# Side-chain replacements in a minibinder for an HTH LytTR-type domain

The site on this HTH LytTR-type domain-containing protein from Bacteroidota mixes nonpolar side chains with charged ones. A binder has to cover the greasy parts without burying charges or backbone polar groups unpaired. Here the candidate is a 63-residue minibinder with a short strand and two helices.

Target sequence: MVIDFSKQIGKKLAIVEKRKTRLIDIETITYLECDGYITTIYLINHEKIDVSKLLKQFENELTEYGFIRANHKSIVNPRFITGILATNCGKIIQINNSEIKVSRRKAFLFKIYTRN

Starting binder: QRKEEIMKFKSQDEVIQYFLYNLEEAYEELEKSGKKNSEKAKREVKKVYQSFRRYLKRKRRQQ

This is the structural model for those sequences.
């Protein structure tokens, strides 16, 4: 079965929040960011959910849905990217009113092209 | 004068097209480099590219 991003996707991610299992619609996830062993999932409605689960484990589960690891601490859903900036300190992803720096190793995925 | 190095996207379709183009370019650059440690990067790029291709094919069938 092929993943379909253009319809209501019934795909859900199961997480444990405060000892309860919660199902999250993958299409609503904008980006994830870790701090140590806690990963925060940011949703389109600006809700954030803290999960005691490594970012790498989320990466393994979400890559098939097109999520991209942007740096050591962040995974982004490209569907919600609104812009990419080149700055003196590197590239920055604009996503859901937030900004995420792109690591040097990942910069090749976020090239900026002029439009004429 | 120097052009602005800012990309803005008006829709999800624009973002997906941008990534399809950029991933193809990235794959070609990795292949030209000939570096031994680029094989994992090439596989990652190919997986993401294929995911975006499937998304676009599904969207066209539903138009």
């Amino acid at each position: 079965m092929v993943i379909d991003f253009s319809k209501q996707i019934g795909k859900k991610l199961a997480i444990v929040e405060k000892r309860k299992t919660r199902l999250i619609d993958i299409e609503t996830i904008t980006y994830l960011e870790c701090d140590g062993y806690i990963t925060t999932i940011y949703l389109i409605n600006h809700e954030k959910i803290d999960v005691s689960k490594l970012l790498k484990q989320f990466e393994n589960e979400l890559t098939e849905y097109g999520f991209i690891r942007a740096n050591h601490k962040s995974i982004v859903n490209p569907r919600f990217i609104t812009g990419i900036l080149a700055t003196n300190c590197g590239k920055i992803i604009q996503i859901n009113n937030s900004e995420i720096k792109v690591s040097r190793r990942k910069a090749f995925l976020f090239k900026i092209y002029t439009r004429n | 004068q120097r052009k602005e190095e800012i990309m803005k996207f008006k829709s999800q379709d624009e973002v997906i097209q941008y990534f399809l183009y950029n991933l193809e370019e990235a794959y070609e650059e990795l292949e030209k480099s000939g570096k031994k440690n680029s094989e994992k990067a090439k596989r990652e790029v190919k997986k993401v590219y294929q995911s975006f291709r499937r998304y676009l094919k599904r969207k066209r069938r539903q138009q």

All structures and effects on binding are inferred from computational prediction, not measured. Each variant is built on, and compared with, the best design so far. The starting design has no reliably predicted placement on the target.

## 1. Q62E

This replacement puts a negative charge near the end of the binder's second helix, where Q62 has no known partner. The Q62E variant brings no predicted gain or loss. Its placement stays uncertain, and the starting design is retained.

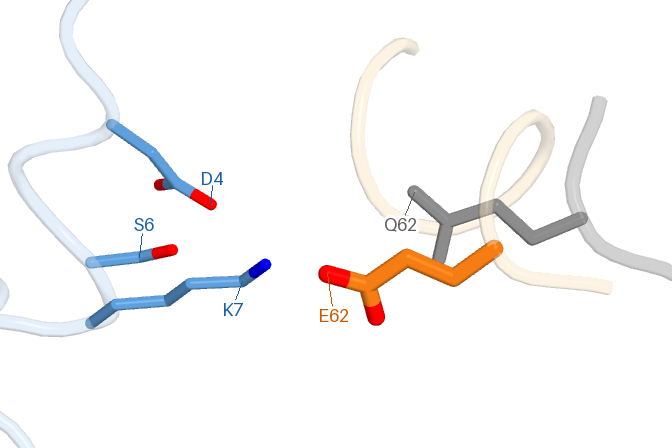
Q62E with target D4, S6 and K7, showing the old side chain in gray, the new one in orange and target residues in blue. The close-ups each come from a single predicted structure, whose polar contacts are dashed; the discussion ignores those that don't recur across predictions.

## 2. E5F

E5, on the binder's strand, has no dependable contacts and becomes aromatic. E5F is likely a wash. The added nonpolar surface does not settle the binder on the target.

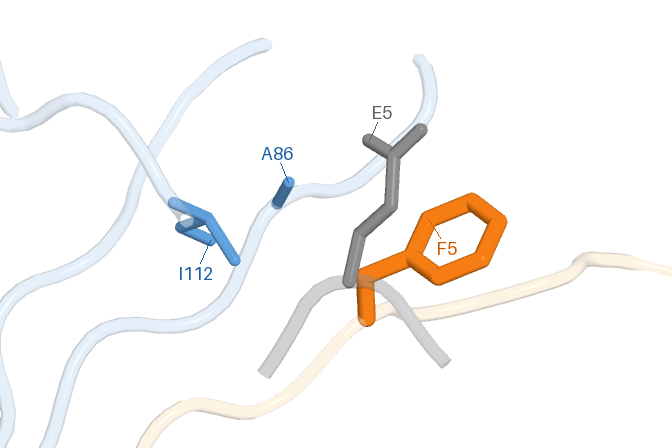
E5F with target A86 and I112.

## 3. K3I/E29K

Binder K3 in the opening loop becomes nonpolar, and E29 in the first helix reverses charge. Neither has an established partner. With K3I/E29K, predicted binding stays about where it was, and the pose remains unresolved.

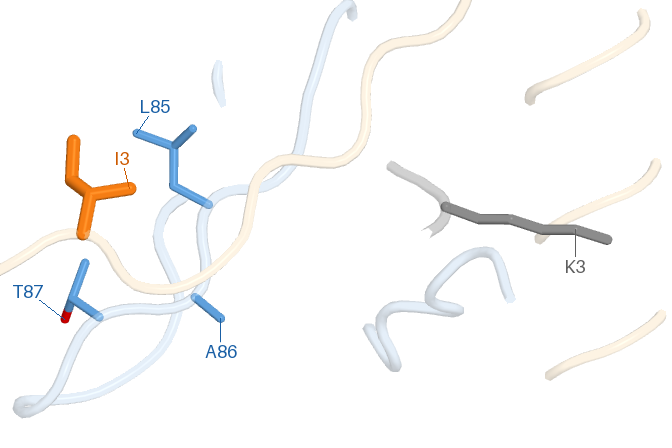
K3I with target L85, A86 and T87, the old binder overlaid on the new pose.

## 4. S51Q

S51, in the binder's second helix and without assignable contacts, gives way to a longer polar residue. S51Q is predicted to make the binder stick less tightly. Neither version docks reliably, so contacts cannot explain the loss.

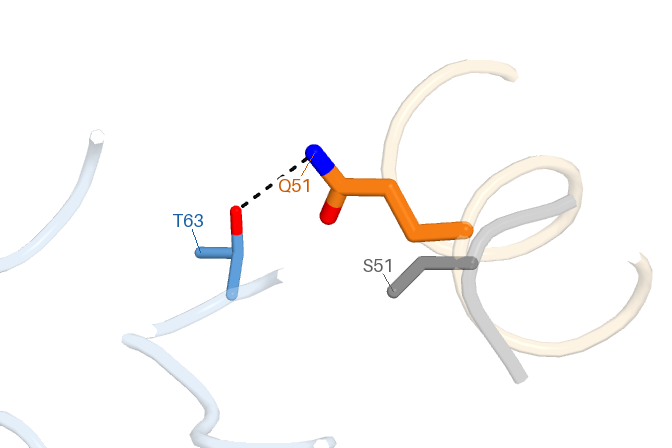
S51Q with target T63, the old binder overlaid on the new pose.

## 5. S51A

The same serine now loses its hydroxyl and stays small. The predicted effect of S51A is neutral. Alanine seems better tolerated than glutamine, although the placement is still in doubt.

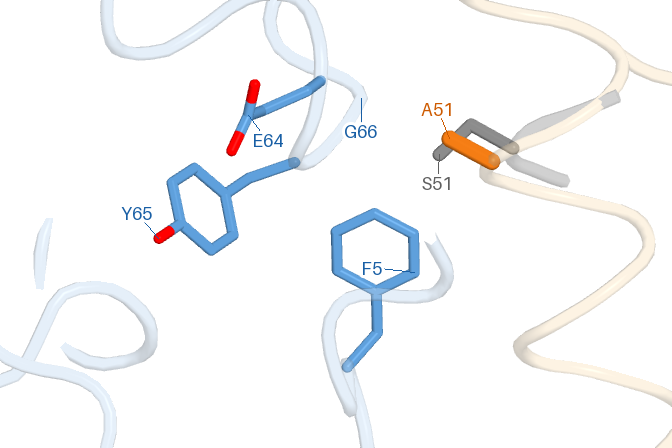
S51A with target F5, E64, Y65 and G66.

## 6. E5W

Binder E5, still without a known partner, takes a larger aromatic ring. The E5W variant is expected to bind about as well as the start. Like phenylalanine, tryptophan produces no trustworthy pose.

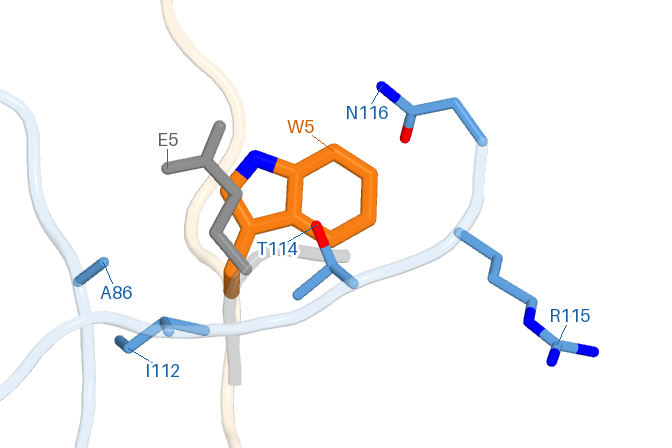
E5W with target A86, I112, T114, R115 and N116.

## 7. F9S

F9 on the binder's strand, whose contacts are undetermined, becomes small and polar. F9S is likely a setback. The ring may supply useful packing, but without a firm pose that is a guess.

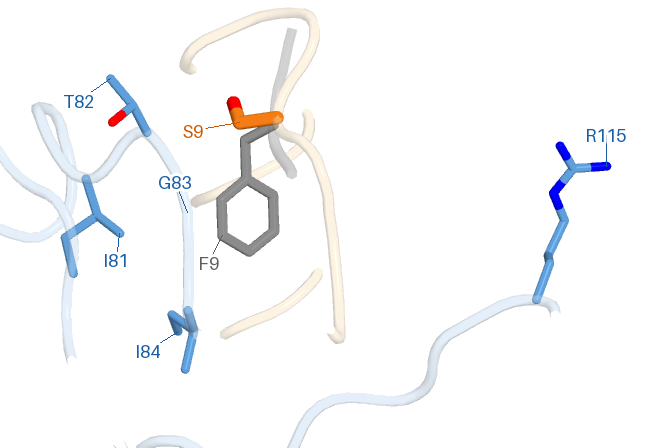
F9S with target I81, T82, G83, I84 and R115.

## 8. E25R/Y55F

Binder E25 in the first helix turns positive, and Y55 in the second loses its hydroxyl. Neither has defined contacts beforehand. With E25R/Y55F, predicted binding gets far better, and this becomes the best design so far.

The binder now has a credible pose, with R25 against target Y113 and F55 against target R79. Both pair an arginine with an aromatic ring, a generally favorable arrangement. Neither replacement is tested alone, so the credit cannot be divided.

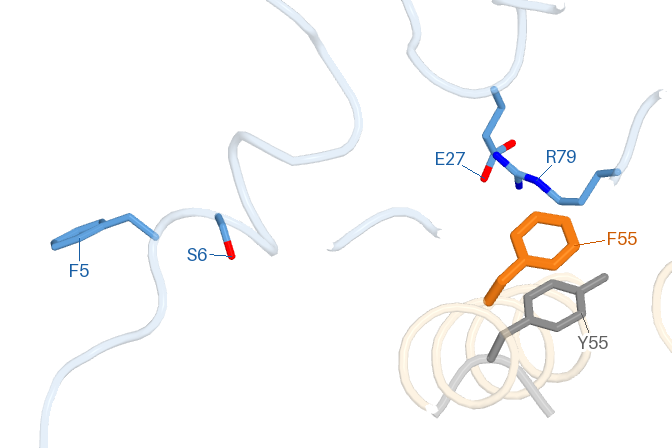
Y55F with target F5, S6, E27 and R79.

## 9. A41Y/S51T

In the binder's second helix, A41 touches target F108, while S51 rests on target Y65 and hydrogen-bonds to the G66 backbone. Together, A41Y/S51T is predicted to loosen binding and is set aside.

Y41 still meets F108, but T51 moves against target E64 and loses the hydrogen bond. Threonine's branch may fit poorly so near the target backbone, though this pair alone cannot assign the blame.

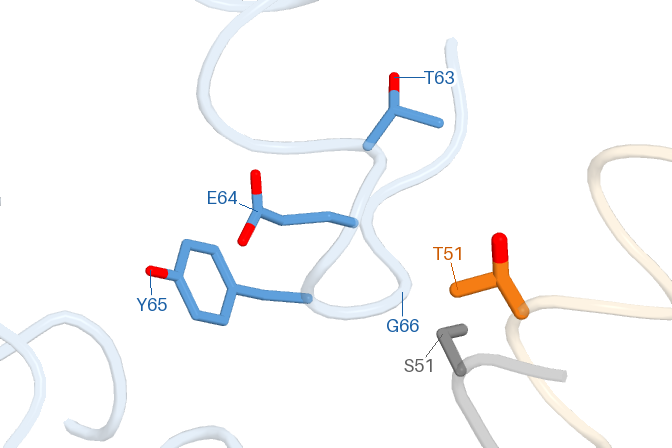
S51T with target T63, E64, Y65 and G66.

## 10. R2T/E29Q

Binder R2, in the opening loop, grazes target T87, and E29 forms a salt bridge with target K111. The predicted effect of R2T/E29Q is a reduction in binding.

T2 has no lasting contact, and Q29 only brushes K111. The lost charge pair is a plausible cause, but R2T may contribute.

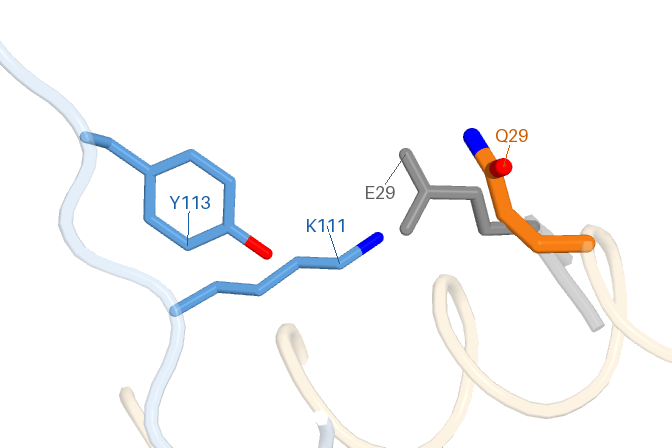
E29Q with target K111 and Y113.

## 11. F9Q/Q12R

Binder F9 lies across target I81, T82, G83 and I84, and pairs backbone to backbone with T82. Q12, in the first helix, rests on target R79. The F9Q/Q12R variant is predicted to bind far worse and is dropped.

The pose becomes unreliable again. Removing the ring could uncover a nonpolar patch, and R12 could repel R79, but these effects are not separated.

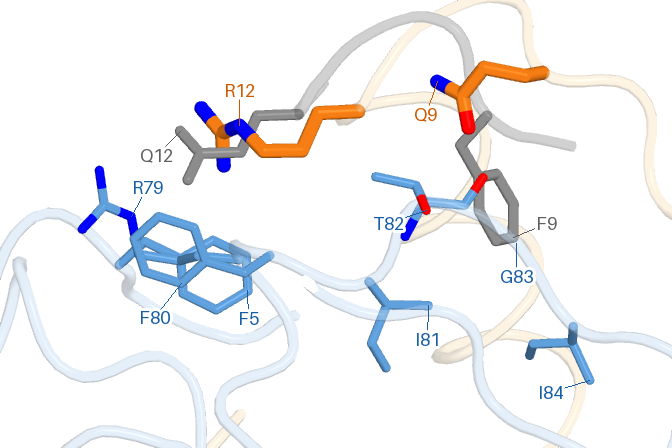
F9Q/Q12R with target F5, R79, F80, I81, T82, G83 and I84.

## 12. I6Q

I6, on the binder's strand, nestles against target L85, A86 and I112. I6Q is likely a large setback.

Q6 keeps only the L85 contact, and distant binder R54 loses its hydrogen bond to the target E64 backbone. A polar amide probably cannot stand in for isoleucine among these nonpolar neighbors.

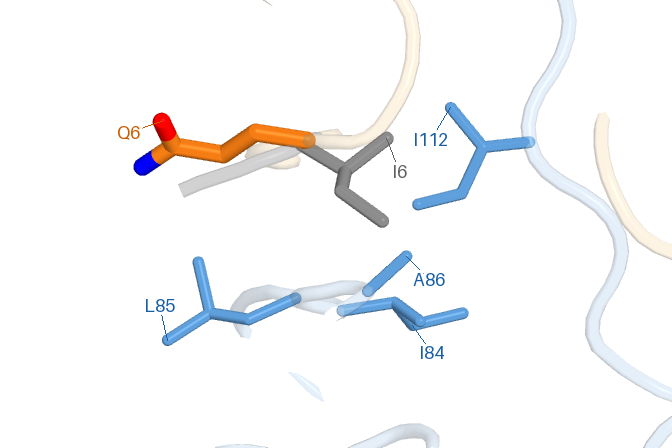
I6Q with target I84, L85, A86 and I112.

## 13. A41Y

Binder A41, which touches target F108, becomes tyrosine while S51 stays in place. Predicted binding gets better, and A41Y is carried forward.

Y41 hydrogen-bonds to target R105 and lies against K106, while binder S51 gains a hydrogen bond to the target Y65 backbone. The longer side chain apparently reaches surface that alanine cannot. This also points to S51T, alone or in combination, as the liability in variant 9.

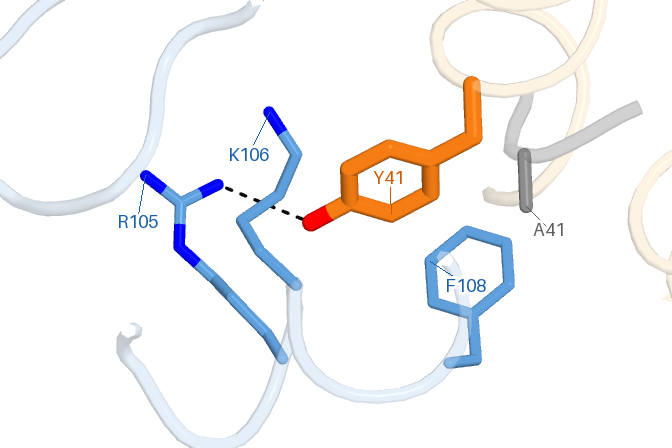
A41Y with target R105, K106 and F108.

## 14. Y18F

Y18, in the binder's first helix, contacts target I84, K111 and Y113, and hydrogen-bonds to the K111 backbone. Y18F is predicted to make the binder stick more tightly, and joins the best design so far.

F18 sits against target I84 and I112. Binder N22 gains a hydrogen bond to the target Y113 backbone, and binder R25 and A26 settle against that tyrosine. Giving up the hydroxyl probably lets the ring occupy a more nonpolar spot, outweighing the lost bond.

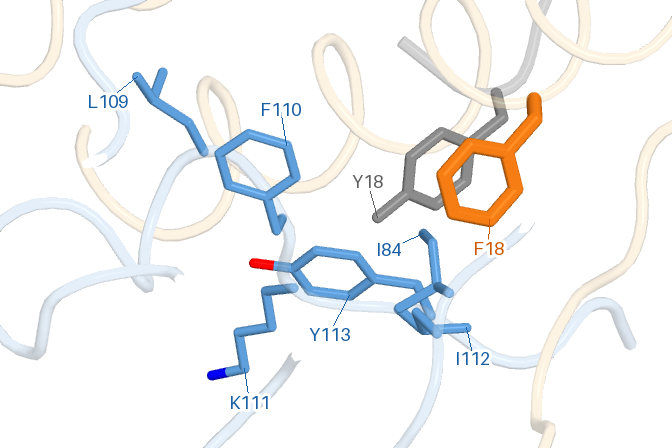
Y18F with target I84, L109, F110, K111, I112 and Y113.

## 15. K59W

K59, late in the binder's second helix, has no persistent target contact. The predicted effect of K59W is weaker binding.

W59 reaches target R79, but binder E44, K47 and V48 lose their contacts with target L109, T63 and I68, respectively. The new contact may come at the expense of the helix's fit farther along.

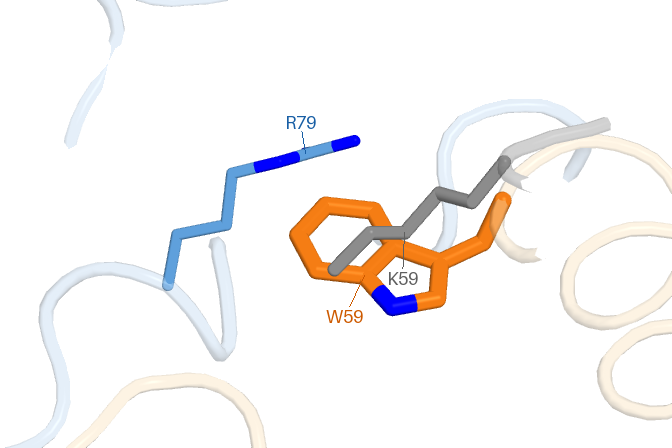
K59W with target R79, the old binder overlaid on the new pose.

## 16. F9G

Binder F9, which covers target I81 through I84, loses its side chain entirely. The F9G variant is predicted to bind far worse.

G9 only skims target T82, the backbone pairing there disappears, and binder I6 and F18 lose packing too. Glycine's flexibility may hurt, but serine and glutamine also appear in weaker variants, suggesting that the ring itself anchors the strand.

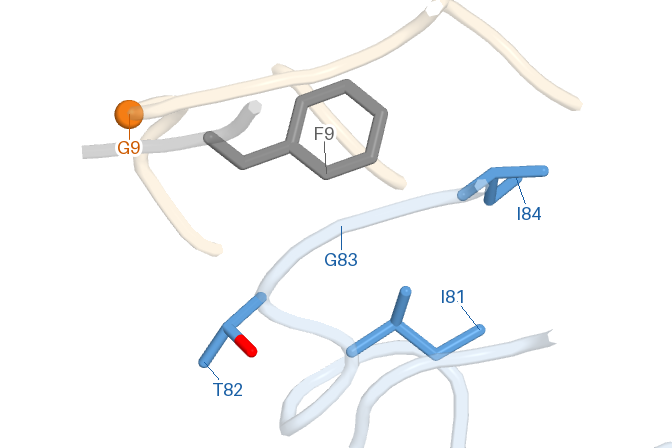
F9G with target I81, T82, G83 and I84.

## 17. V48Y

V48, in the middle of the binder's second helix, sits against target I68. V48Y is likely a major setback.

Y48 touches target T63 and I68, and hydrogen-bonds to K106 and the R69 backbone. However, the pose shifts, separating binder F18 from target I112 and binder N22 from target Y113. Tyrosine seems too bulky to fit without displacing the binder.

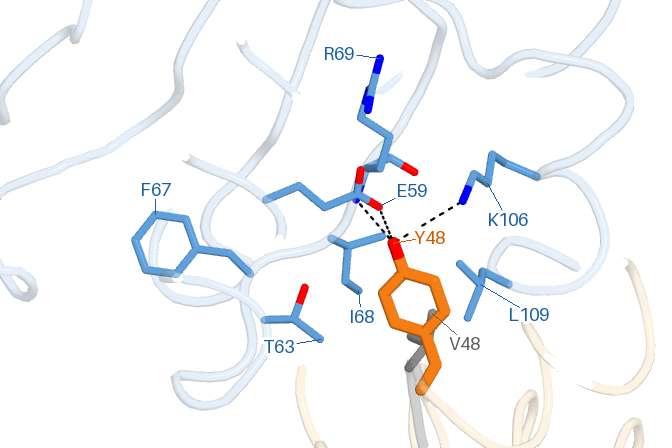
V48Y with target E59, T63, F67, I68, R69, K106 and L109, the old binder overlaid on the new pose.

## 18. Y21D

Y21, in the binder's first helix, lies against target Y113 and R115, and hydrogen-bonds to the T114 backbone. With Y21D, predicted binding gets worse.

D21 holds no contact, and binder N22 and A26 lose interactions with Y113. Although its charge could complement R115, aspartate probably lacks the reach and flat surface needed here.

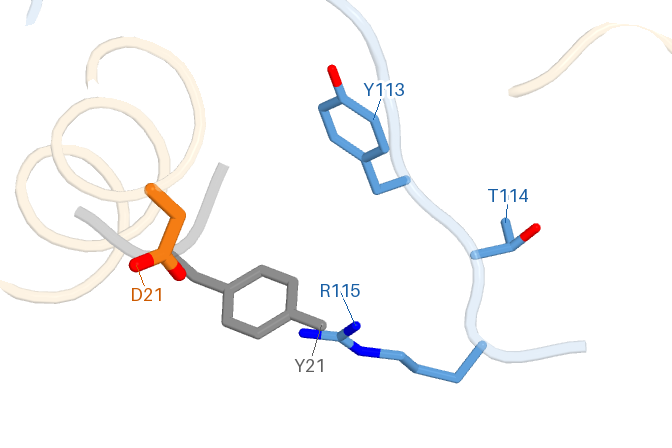
Y21D with target Y113, T114 and R115.

## 19. V48E

Binder V48, the partner of target I68, now becomes acidic. V48E is predicted to make the binder stick less tightly.

E48 leaves I68, forms a salt bridge with target K106 and touches F108 and L109. As with tyrosine, the pose shifts and the first helix loses contacts with target I112 and Y113. Both results suggest that a compact nonpolar residue keeps the binder seated.

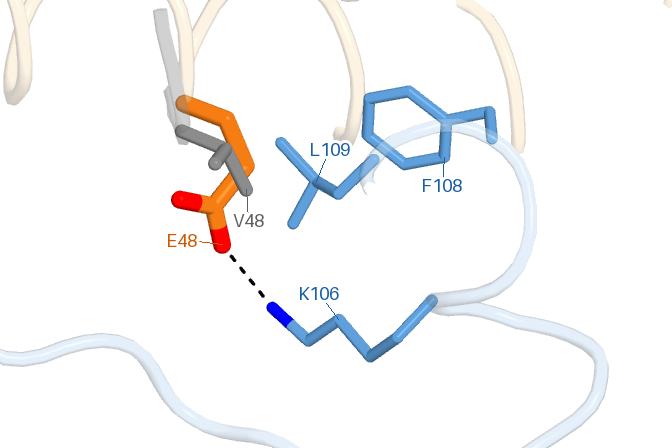
V48E with target K106, F108 and L109, the old binder overlaid on the new pose.

## The best design overall

Variant 14, carrying Y18F/E25R/A41Y/Y55F, has a confidently modelled interface and is predicted to bind far better than the start.

Final binder: QRKEEIMKFKSQDEVIQFFLYNLERAYEELEKSGKKNSEKYKREVKKVYQSFRRFLKRKRRQQ

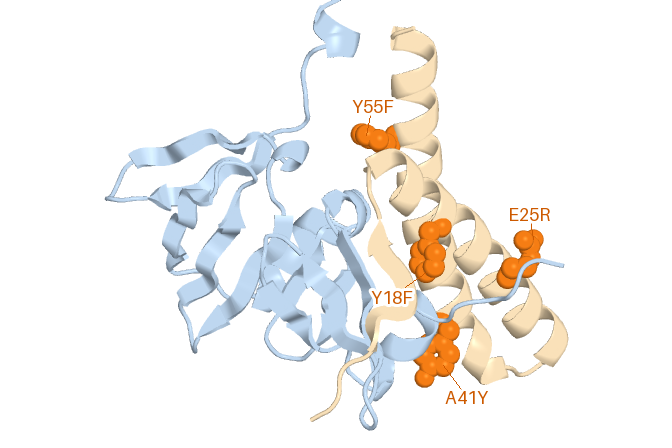
The final complex, with the target in pale blue, the binder in pale orange and side chains that differ from the start as orange spheres.

## What this target wants

The predictions favor a binder strand paired with the backbone of target T82, I84 and A86, anchored by nonpolar I6 and aromatic F9. In the binder's first helix, they favor phenylalanine at 18 against target I84 and I112, and tyrosine at 21 beside target Y113 and R115. More tentatively, they support an acid at 29 for target K111.

In the second helix, they favor tyrosine at 41 near target F108, compact valine at 48 against target I68, and a small residue at 51, where serine bonds to the target backbone. Binder R25 and F55, facing target Y113 and R79, are supported as a pair.

The models argue against polar residues at binder positions 6 and 9, glycine at 9, aspartate at 21, bulk or negative charge at 48, larger residues at 51 and tryptophan at 59. A new local contact is not expected to help if it unseats the rest of the interface.